# A nanobody against a CGNR zinc finger protein

Target, a CGNR zinc finger domain-containing protein from Actinomycetes: MVNVAQEAPAELEPVRTLLNSWLIPNDTREPDDRFDAYADDAEVAAGDRGTVRDLRDDLRAAVEGSTGTDAVANRWIDRLNLRPLVSDGEITYRHSAGRAGDVLAAVLTAVGSGRWARLKACPDCRWVFYDHTRNASKRWCLMTAGGPDGRSCGSIAKVRAYRDRQAAAAG

Starting design, a 117-residue nanobody: QLQLVESGGGLVQAGGSMRLSCAASGSGFWIYSGWHRQAPGKQRELVAAISYGFIRDDDSVKGRFTISRDNTKNTVYLQMNSLKVEDTAVYYCARSRNVFLHGGQYWGQGTQVTVSS

Structure prediction before any mutation:
Amino acid sequence: MVNVAQEAPAELEPVRTLLNSWLIPNDTREPDDRFDAYADDAEVAAGDRGTVRDLRDDLRAAVEGSTGTDAVANRWIDRLNLRPLVSDGEITYRHSAGRAGDVLAAVLTAVGSGRWARLKACPDCRWVFYDHTRNASKRWCLMTAGGPDGRSCGSIAKVRAYRDRQAAAAG
Amino acid sequence: QLQLVESGGGLVQAGGSMRLSCAASGSGFWIYSGWHRQAPGKQRELVAAISYGFIRDDDSVKGRFTISRDNTKNTVYLQMNSLKVEDTAVYYCARSRNVFLHGGQYWGQGTQVTVSS
Repeated sequence: MVNVAQEAPAELEPVRTLLNSWLIPNDTREPDDRFDAYADDAEVAAGDRGTVRDLRDDLRAAVEGSTGTDAVANRWIDRLNLRPLVSDGEITYRHSAGRAGDVLAAVLTAVGSGRWARLKACPDCRWVFYDHTRNASKRWCLMTAGGPDGRSCGSIAKVRAYRDRQAAAAG
Repeated sequence: QLQLVESGGGLVQAGGSMRLSCAASGSGFWIYSGWHRQAPGKQRELVAAISYGFIRDDDSVKGRFTISRDNTKNTVYLQMNSLKVEDTAVYYCARSRNVFLHGGQYWGQGTQVTVSS
């Protein structure tokens, strides 16, 4: 299933694509790492691939909430030696760290603009989506179990919550 | 029709300077702009890039080359100083609607830079 409505703004969508090179499909429930195919499609230079993969894993942990964004960002700023510049009243990051530096700079810019907080991982399948809602309140992706006719991750959670409330009210 | 037009190349003596320009025709919003070069018998390599949130330099030209852009002219520049014979190459402009260089970027025709000793 294609979740076009969950795309990030053009500046951040390539980061979301990188993060989604790893997922847990809700029909198999087995981790699926597609980094090599992603790196081919995105033309990541061979010498950059190991570092980009490591950065993907750490950024996923930050988006999933298993580690703090600040800690991940600060560690990678040091590792990649990103240098802030102020130009025309804006902060830009200078680096020589290949694709990983490009990715980290986009992440830091998104943190500064508040857009990073809108990248969220589905609690069920771990798919990373961008929350376009006015209050940043979306919690689940639109992926379906078992194909196009299956239940979405959000539908499964809503049905479960409804049944839990009905059980509590009866009790 | 979108086109990228490089200019400013030519012959220059070692130690000299040269400024390359890349203008984009047509209406469009560009996030990523970069300069690449290809020396005879070598693979094309990134020299410098500018995008939303970053400037990226290759170590081989760090301190000597500066990328910049003028969004009012839809043009990106490469200022090359302290030129060396090893900088001899065809220089290509690449631009993308995405923040990173990846498949789907647009390329110019290239401009020859020749540095004589």

Residues were numbered sequentially along each chain, without an antibody numbering scheme. All structures and outcomes here were predicted by computation, and none was checked by experiment.

The site on the target combined an exposed strand, Thr92 to His95, with neighbouring helices. The binder's CDR2 lay along that strand, its Gly53, Ile55 and Asp57 making backbone hydrogen bonds to target Tyr93 and His95. From CDR3, Phe100 reached a helical patch around target Pro14 and Val103.

## The three loops and their target neighbours

The first variant was p.Arg56Tyr + p.Val99Ile + p.His102Phe. In CDR2, Arg56 had rested against target His95 and Gly98 and formed a salt bridge with target Asp102. In CDR3, Val99 had touched target Glu11, and His102 target Ala42. The combination was predicted to be strongly deleterious, and the starting design was kept. No reliable complex emerged, but tyrosine could not have supplied the salt bridge, which was one plausible cause.

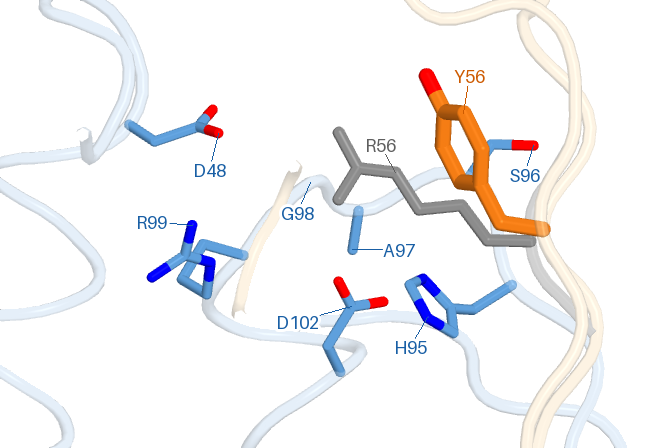
The p.Arg56Tyr mutation overlaid on the earlier pose near target His95, Gly98 and Asp102, with the old side chain gray, the new one orange and target residues blue. Dashes in these pictures mark polar contacts in a single prediction; a bond that most other predictions lack is treated as absent in the text.

Next came p.Trp30Ile + p.Ile31Leu + p.Gly103Ala. Neither CDR1 residue, Trp30 or Ile31, had made a lasting contact, and Gly103 in CDR3 had only grazed target Glu43. This variant ranked higher and became the best design so far. Binder Ile30 still had no steady partner, but Leu31 now met target Ala10, and Ala103 settled against target Glu43. Small packing gains at the edges of the site probably helped, although their shares could not be separated.

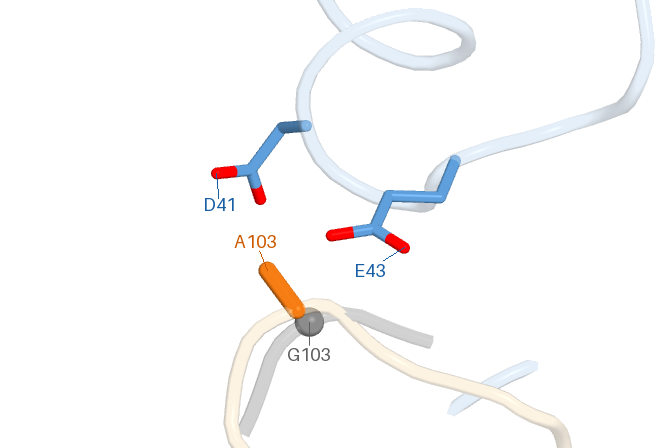
The p.Gly103Ala mutation beside target Asp41 and Glu43.

In p.Tyr52Trp + p.Arg56Lys, both mutations fell in CDR2. Tyr52 had leaned on target Glu11 and Thr109, while Arg56 had paired with target Asp102, close to the like charge of target Arg99. The pair ranked far lower and was dropped. Its binding mode was too uncertain to read. The larger indole may have been hard to accommodate, or lysine may have kept the charge without reproducing arginine's reach and hydrogen-bond geometry.

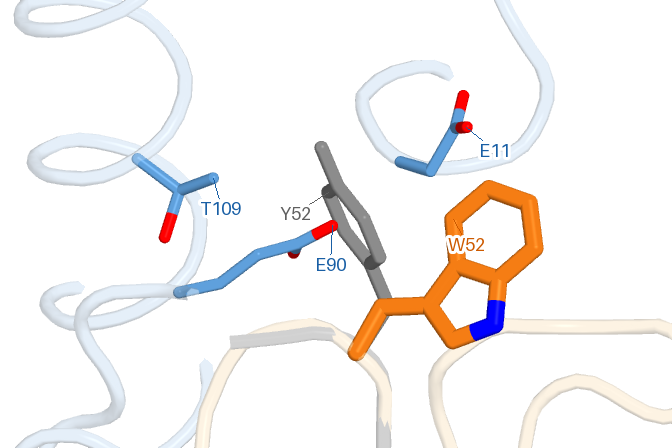
The p.Tyr52Trp mutation superimposed on the earlier pose, with target Glu11, Glu90 and Thr109.

## The CDR2 turn and the helical patch

The variant p.Gly53Ser + p.Phe100Leu altered both main contact regions. Binder Gly53 had offered only a backbone hydrogen bond to target Tyr93, whereas Phe100 had lain against target Pro14, Val15, Arg99, Asp102, Val103 and Ala106. The net effect was predicted to be neutral, and neither mutation was carried forward. Ser53 kept the backbone bond, added hydrogen bonds to target Glu11 and Thr109, and touched target Ala105. Leu100 packed only against target Pro14 and Val103, with a backbone hydrogen bond to target Arg99. Binder Leu31, Tyr52 and Ile55 each lost a contact as well. Gains at position 53 may have offset the thinner packing elsewhere.

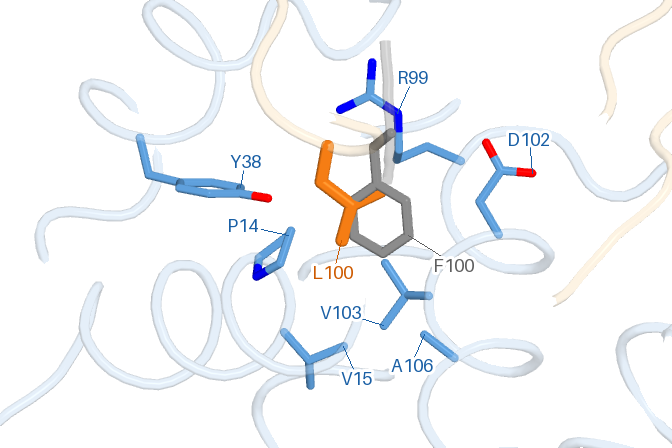
The p.Phe100Leu mutation among target Pro14, Val15, Arg99, Asp102, Val103 and Ala106.

Two charges entered with p.Tyr52Leu + p.Gly53Lys + p.Val99Glu. Tyr52 had contacted target Glu11 and Thr109, Gly53 the target strand, and Val99 target Glu11 and Pro14. This set was predicted to be highly damaging and was discarded. Lys53 kept the strand bond, touched target Thr109 and formed a salt bridge with target Glu90. However, Leu52 merely brushed target Thr92, and binder Leu31 left target Ala10. Glu99 sat against target Glu11, so repulsion between the acids, together with lost packing, may have outweighed the new ion pair.

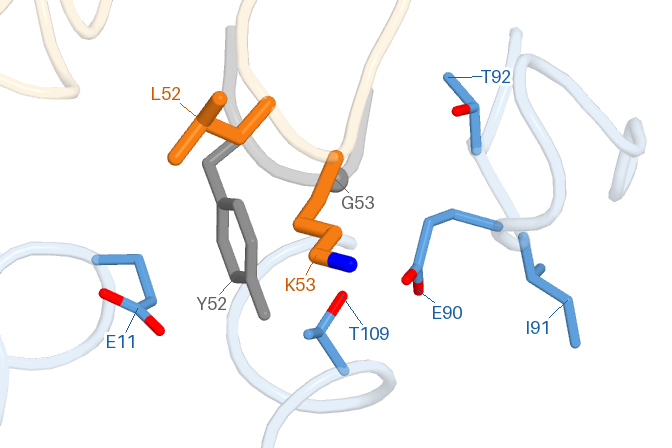
The p.Gly53Lys and p.Tyr52Leu mutations near target Glu11, Glu90, Thr92 and Thr109.

With p.Leu31Phe + p.Phe100Tyr, two side chains grew. Leu31 had touched target Ala10, and Phe100 had covered the helical patch. The variant was predicted to bind much more weakly and was set aside. Phe31 reached target Ala10 and Glu11, while Tyr100 kept most of the ring's contacts but lost target Val15 and Ala106. The added hydroxyl was perhaps a poor match for those nonpolar residues, though a cost from Phe31 could not be excluded.

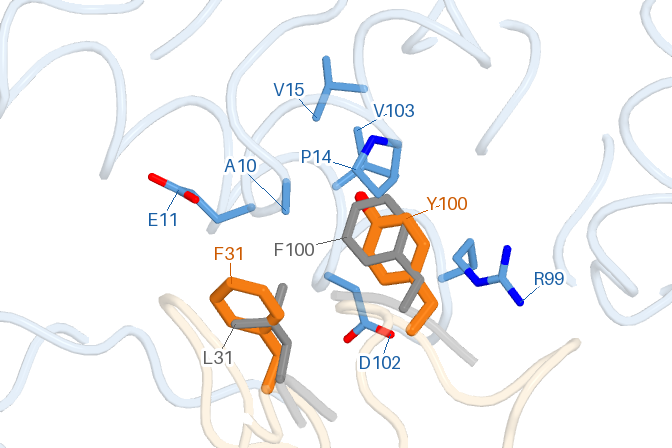
The p.Phe100Tyr and p.Leu31Phe mutations with target Ala10, Glu11, Pro14, Val15 and Val103.

The following variant was p.Leu31Asp + p.Phe54Leu + p.Phe100Glu. Leu31 had met target Ala10, Phe54 in CDR2 had rested on target Asp102 and Ala105, and Phe100 had occupied the patch. It ranked far below the best design so far and could not be placed reliably on the target. Burying a carboxylate is costly, and Glu100 would also have faced target Asp102, making it a likely contributor.

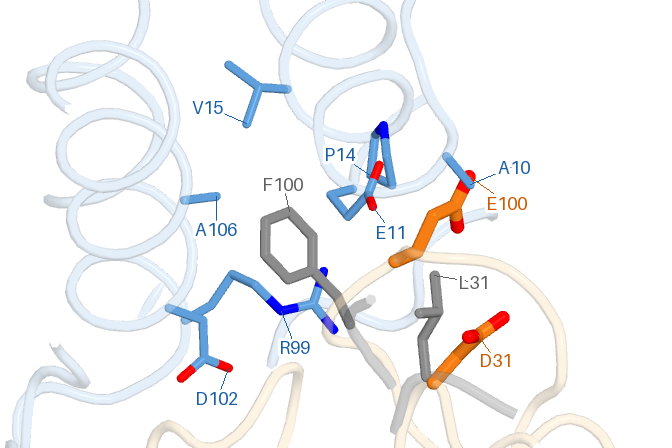
The p.Phe100Glu and p.Leu31Asp mutations overlaid on the earlier pose, near target Ala10, Glu11, Pro14 and Asp102.

In p.Tyr52Leu + p.Phe100Pro, one aromatic ring was taken from beside target Glu11 and Thr109 and another from the helical patch. The prediction was strongly deleterious, so neither mutation was kept. Leu52 made only glancing contact with target Glu11, as did Pro100 with target Ala42 and Arg99. Binder Leu31 lost target Ala10, and binder Val99 lost target Glu11. Proline probably left the patch uncovered and may also have reshaped CDR3.

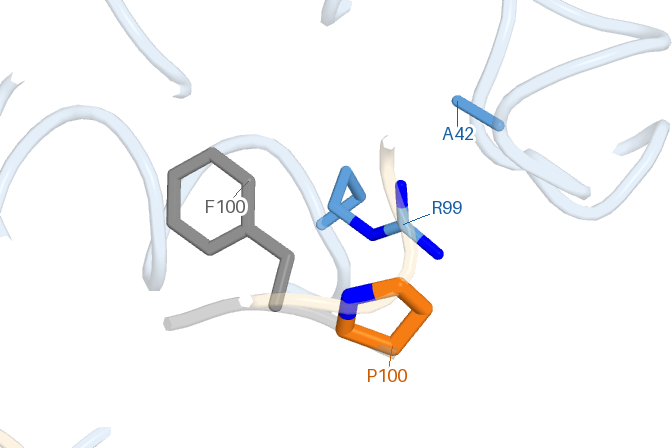
The p.Phe100Pro mutation near target Ala42 and Arg99, with the earlier binder superimposed on the new pose.

The variant p.Tyr52Ser + p.Val99Ala shortened two side chains that had flanked target Glu11. Tyr52 had also touched target Thr109, and Val99 target Pro14. The pair was predicted to be beneficial and gave the new best design so far. Ser52 only skimmed target Glu11, and Ala99 still lay against it, so the contacts did not explain the gain. Relief of crowding around that glutamate was one possibility.

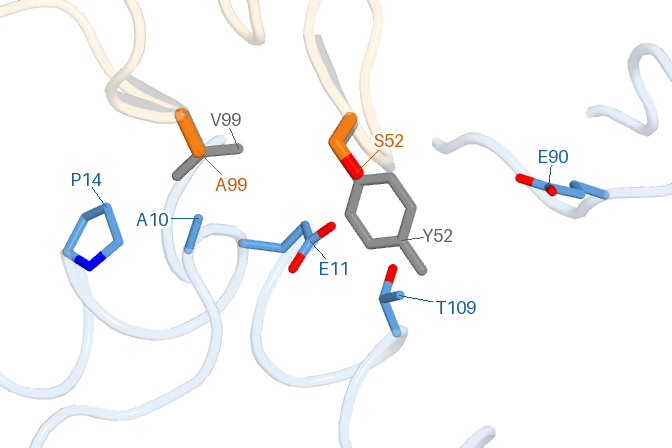
The p.Val99Ala and p.Tyr52Ser mutations around target Glu11, Pro14 and Thr109.

## The paired strand and the CDR3 tip

On that background, p.Leu31Phe + p.Ile55Phe + p.Phe100Tyr was tried. Binder Ile55 had packed against target Thr92 and Arg94 while its backbone paired with the strand. Leu31 had touched target Ala10, and Phe100 the patch. The variant ranked far lower and was abandoned, with no dependable pose to inspect. The mutations at 31 and 100 had already fared badly together, so the effect of Phe55 remained unclear.

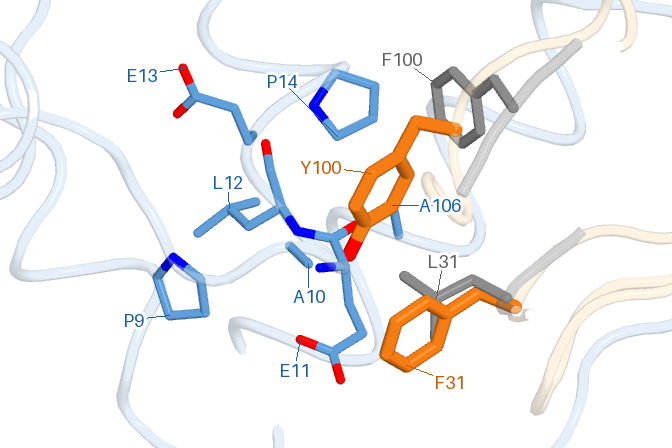
The p.Phe100Tyr and p.Leu31Phe mutations laid over the earlier pose, with target Ala10, Glu11, Pro14 and Ala106.

Both mutations in p.Phe100Leu + p.His102Phe lay in CDR3. Phe100 had spanned the patch, while His102 had loosely approached target Asp41, Ala42 and Glu43. Weaker binding was predicted, and the best design so far stood. Leu100 held only target Pro14 and Asp102, and Phe102 scarcely reached target Ala42. The new ring apparently offered little to make up for the reduced packing at position 100.

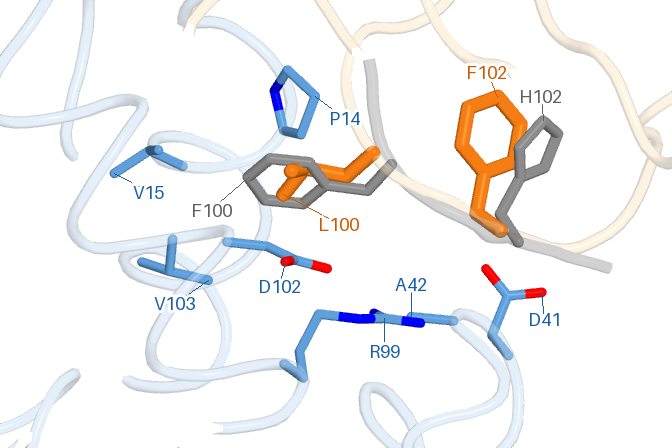
The p.Phe100Leu and p.His102Phe mutations near target Pro14, Asp41, Ala42 and Asp102.

Then p.Phe54Thr + p.Ile55Val changed adjacent CDR2 residues. Phe54 had covered target Asp102 and Ala105, and the Ile55 side chain had lain on target Thr92 and Arg94. The pair was predicted to be severely damaging and was not retained. The modelled complex was too uncertain to assign contacts. Threonine and valine both suit strands, so lost side-chain packing seemed a likelier cause than backbone preference.

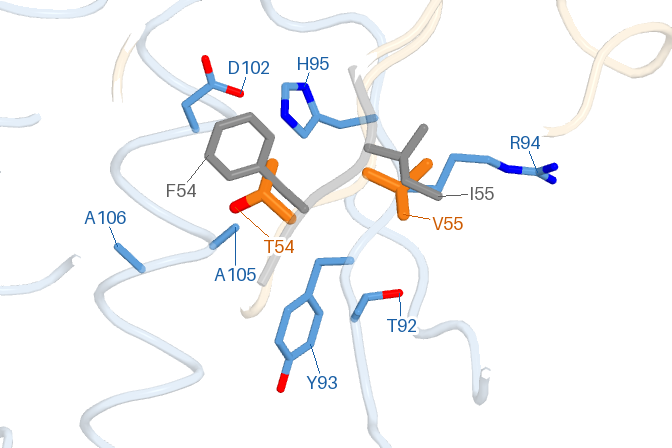
The p.Ile55Val and p.Phe54Thr mutations beside target Thr92 to His95, Asp102 and Ala105.

Next was p.Gly53Trp + p.Phe54Val + p.Leu101Met. Binder Gly53 and Leu101 had made backbone hydrogen bonds to target Tyr93 and Arg99 respectively, and Phe54 had contacted target Asp102 and Ala105. This variant ranked much lower and was dropped. Both backbone bonds survived, Trp53 spread over target Glu11, Ala105, Ala106 and Thr109, and binder Asp57 gained a hydrogen bond to target Ser96. But Val54 kept only target Ala105, binder Arg56 lost a salt bridge to target Asp48, and Ala99 left target Glu11. The indole may have won its contacts by displacing its neighbours, or the missing ring at 54 may have mattered more.

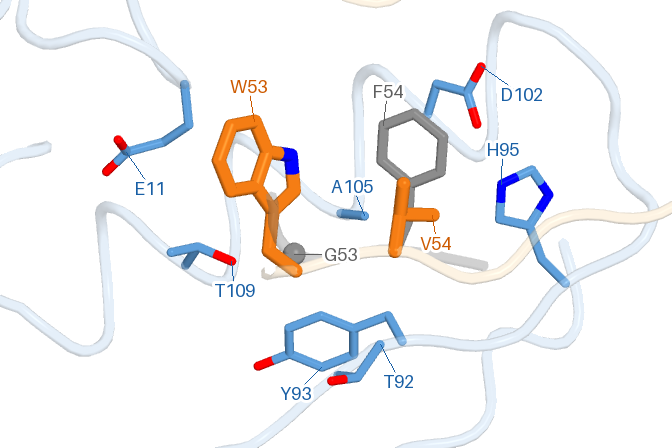
The p.Gly53Trp and p.Phe54Val mutations with target Glu11, Tyr93, Asp102, Ala105 and Thr109.

The variant p.Phe100Leu + p.Leu101Asp replaced the ring on the patch and its neighbour, whose backbone had bonded to target Arg99. It was predicted to be deleterious and was not adopted. Leu100 took over the bond to target Arg99 but packed only against target Pro14, Asp102 and Val103. Asp101 grazed target Asp41 and Ala42, and binder Ala99 lost target Glu11. Reduced packing and an acid placed near another acid were both plausible costs.

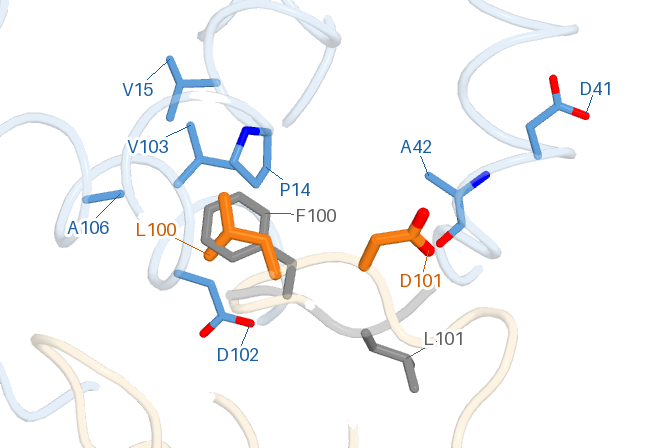
The p.Phe100Leu and p.Leu101Asp mutations near target Pro14, Asp41, Ala42, Asp102 and Val103.

## Around target Glu11 and Arg99

In p.Gly53Ala + p.Leu101Gly, one position gained a methyl group and the other lost its side chain. Both old residues had acted through their backbones, bonding to target Tyr93 and Arg99 respectively. The combination was predicted to be advantageous and became the best design so far. Both bonds persisted, and Ala53 packed against target Glu11 and Ala105, adding a backbone hydrogen bond to the glutamate. Binder Ser51 also bonded to target Glu11, and Leu31 extended to target Glu11 and Pro14, although Ile55 lost target Thr92 and Ala99 lost target Glu11. The methyl probably filled a small gap, while Gly101 may have let CDR3 adjust.

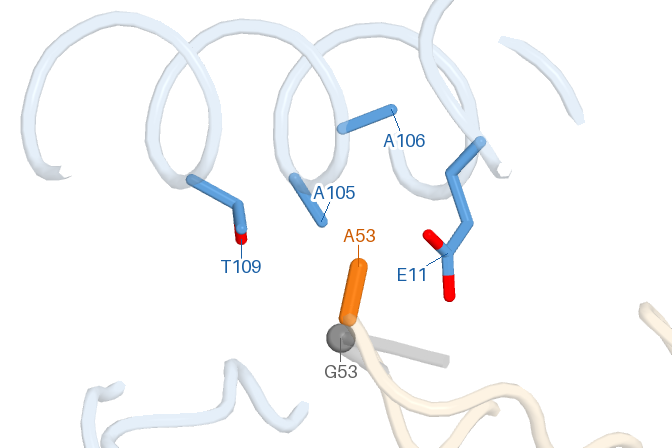
The p.Gly53Ala mutation among target Glu11, Ala105, Ala106 and Thr109.

The variant p.Ser51Asn + p.Asp57His + p.Phe100Leu followed. In CDR2, Ser51 had hydrogen-bonded to target Glu11, and Asp57 had made a salt bridge with target Arg94 and backbone bonds to target His95 and Ser96. Phe100 had covered the patch and reached target Glu11. The set ranked far lower and was rejected. No trustworthy pose was obtained, but removing the acid opposite target Arg94 probably hurt, perhaps compounded by crowding at 51 and a smaller side chain at 100.

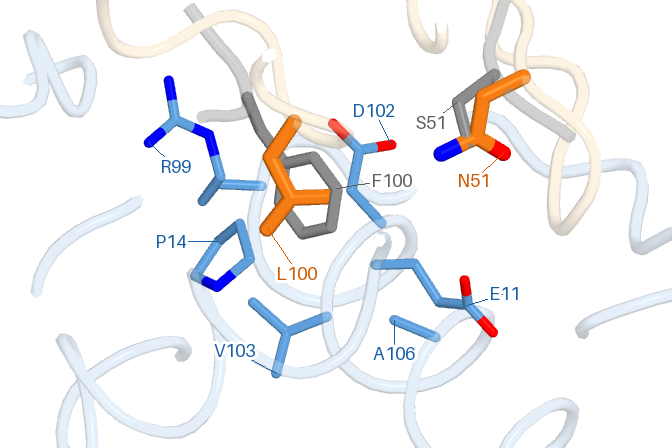
The p.Phe100Leu and p.Ser51Asn mutations with target Glu11, Pro14, Arg99, Asp102 and Val103.

## The whole interface

The best design overall carried p.Trp30Ile + p.Ile31Leu + p.Tyr52Ser + p.Gly53Ala + p.Val99Ala + p.Leu101Gly + p.Gly103Ala. It ranked far higher than the starting design, and its interface was predicted with confidence.

Final sequence: QLQLVESGGGLVQAGGSMRLSCAASGSGFILYSGWHRQAPGKQRELVAAISSAFIRDDDSVKGRFTISRDNTKNTVYLQMNSLKVEDTAVYYCARSRNAFGHAGQYWGQGTQVTVSS

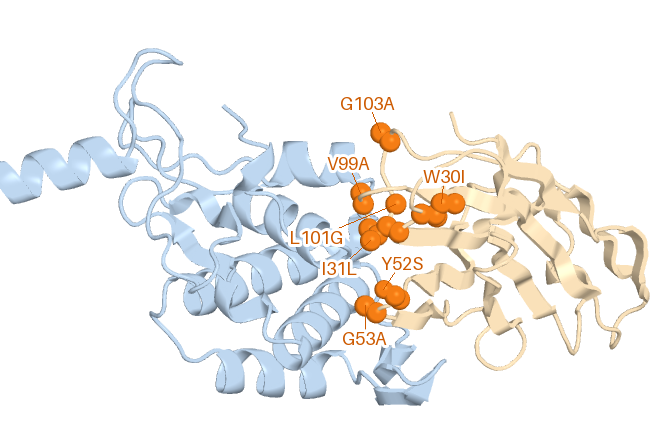
The whole final complex, with the target pale blue, the binder pale orange and the side chains that differ from the start as orange spheres.

The predictions favored a CDR2 whose backbone paired with target Tyr93 and His95. Along it, they favored an aromatic Phe54 over target Asp102 and Ala105, Ile55 on the strand, and two complementary charges: Arg56 for target Asp102 and Asp57 for target Arg94. In CDR3, Phe100 was the preferred residue for the helical patch. Variants with leucine there were neutral at best, and those with tyrosine, glutamate or proline ranked far lower.

Around target Glu11, the predictions favored small binder residues, with Ser51, Ser52 and the Ala53 backbone supplying hydrogen bonds, alanine at 99, and Leu31 packing alongside. Binder Gly101 and Ala103 contributed through backbone bonds to target Arg99 and Asp41. Because every variant combined mutations, these preferences for single positions remained inferences. The predictions argued against bulky replacements at binder positions 52 and 53, acids placed beside target acids, and giving up either salt bridge or the phenyl rings at 54 and 100.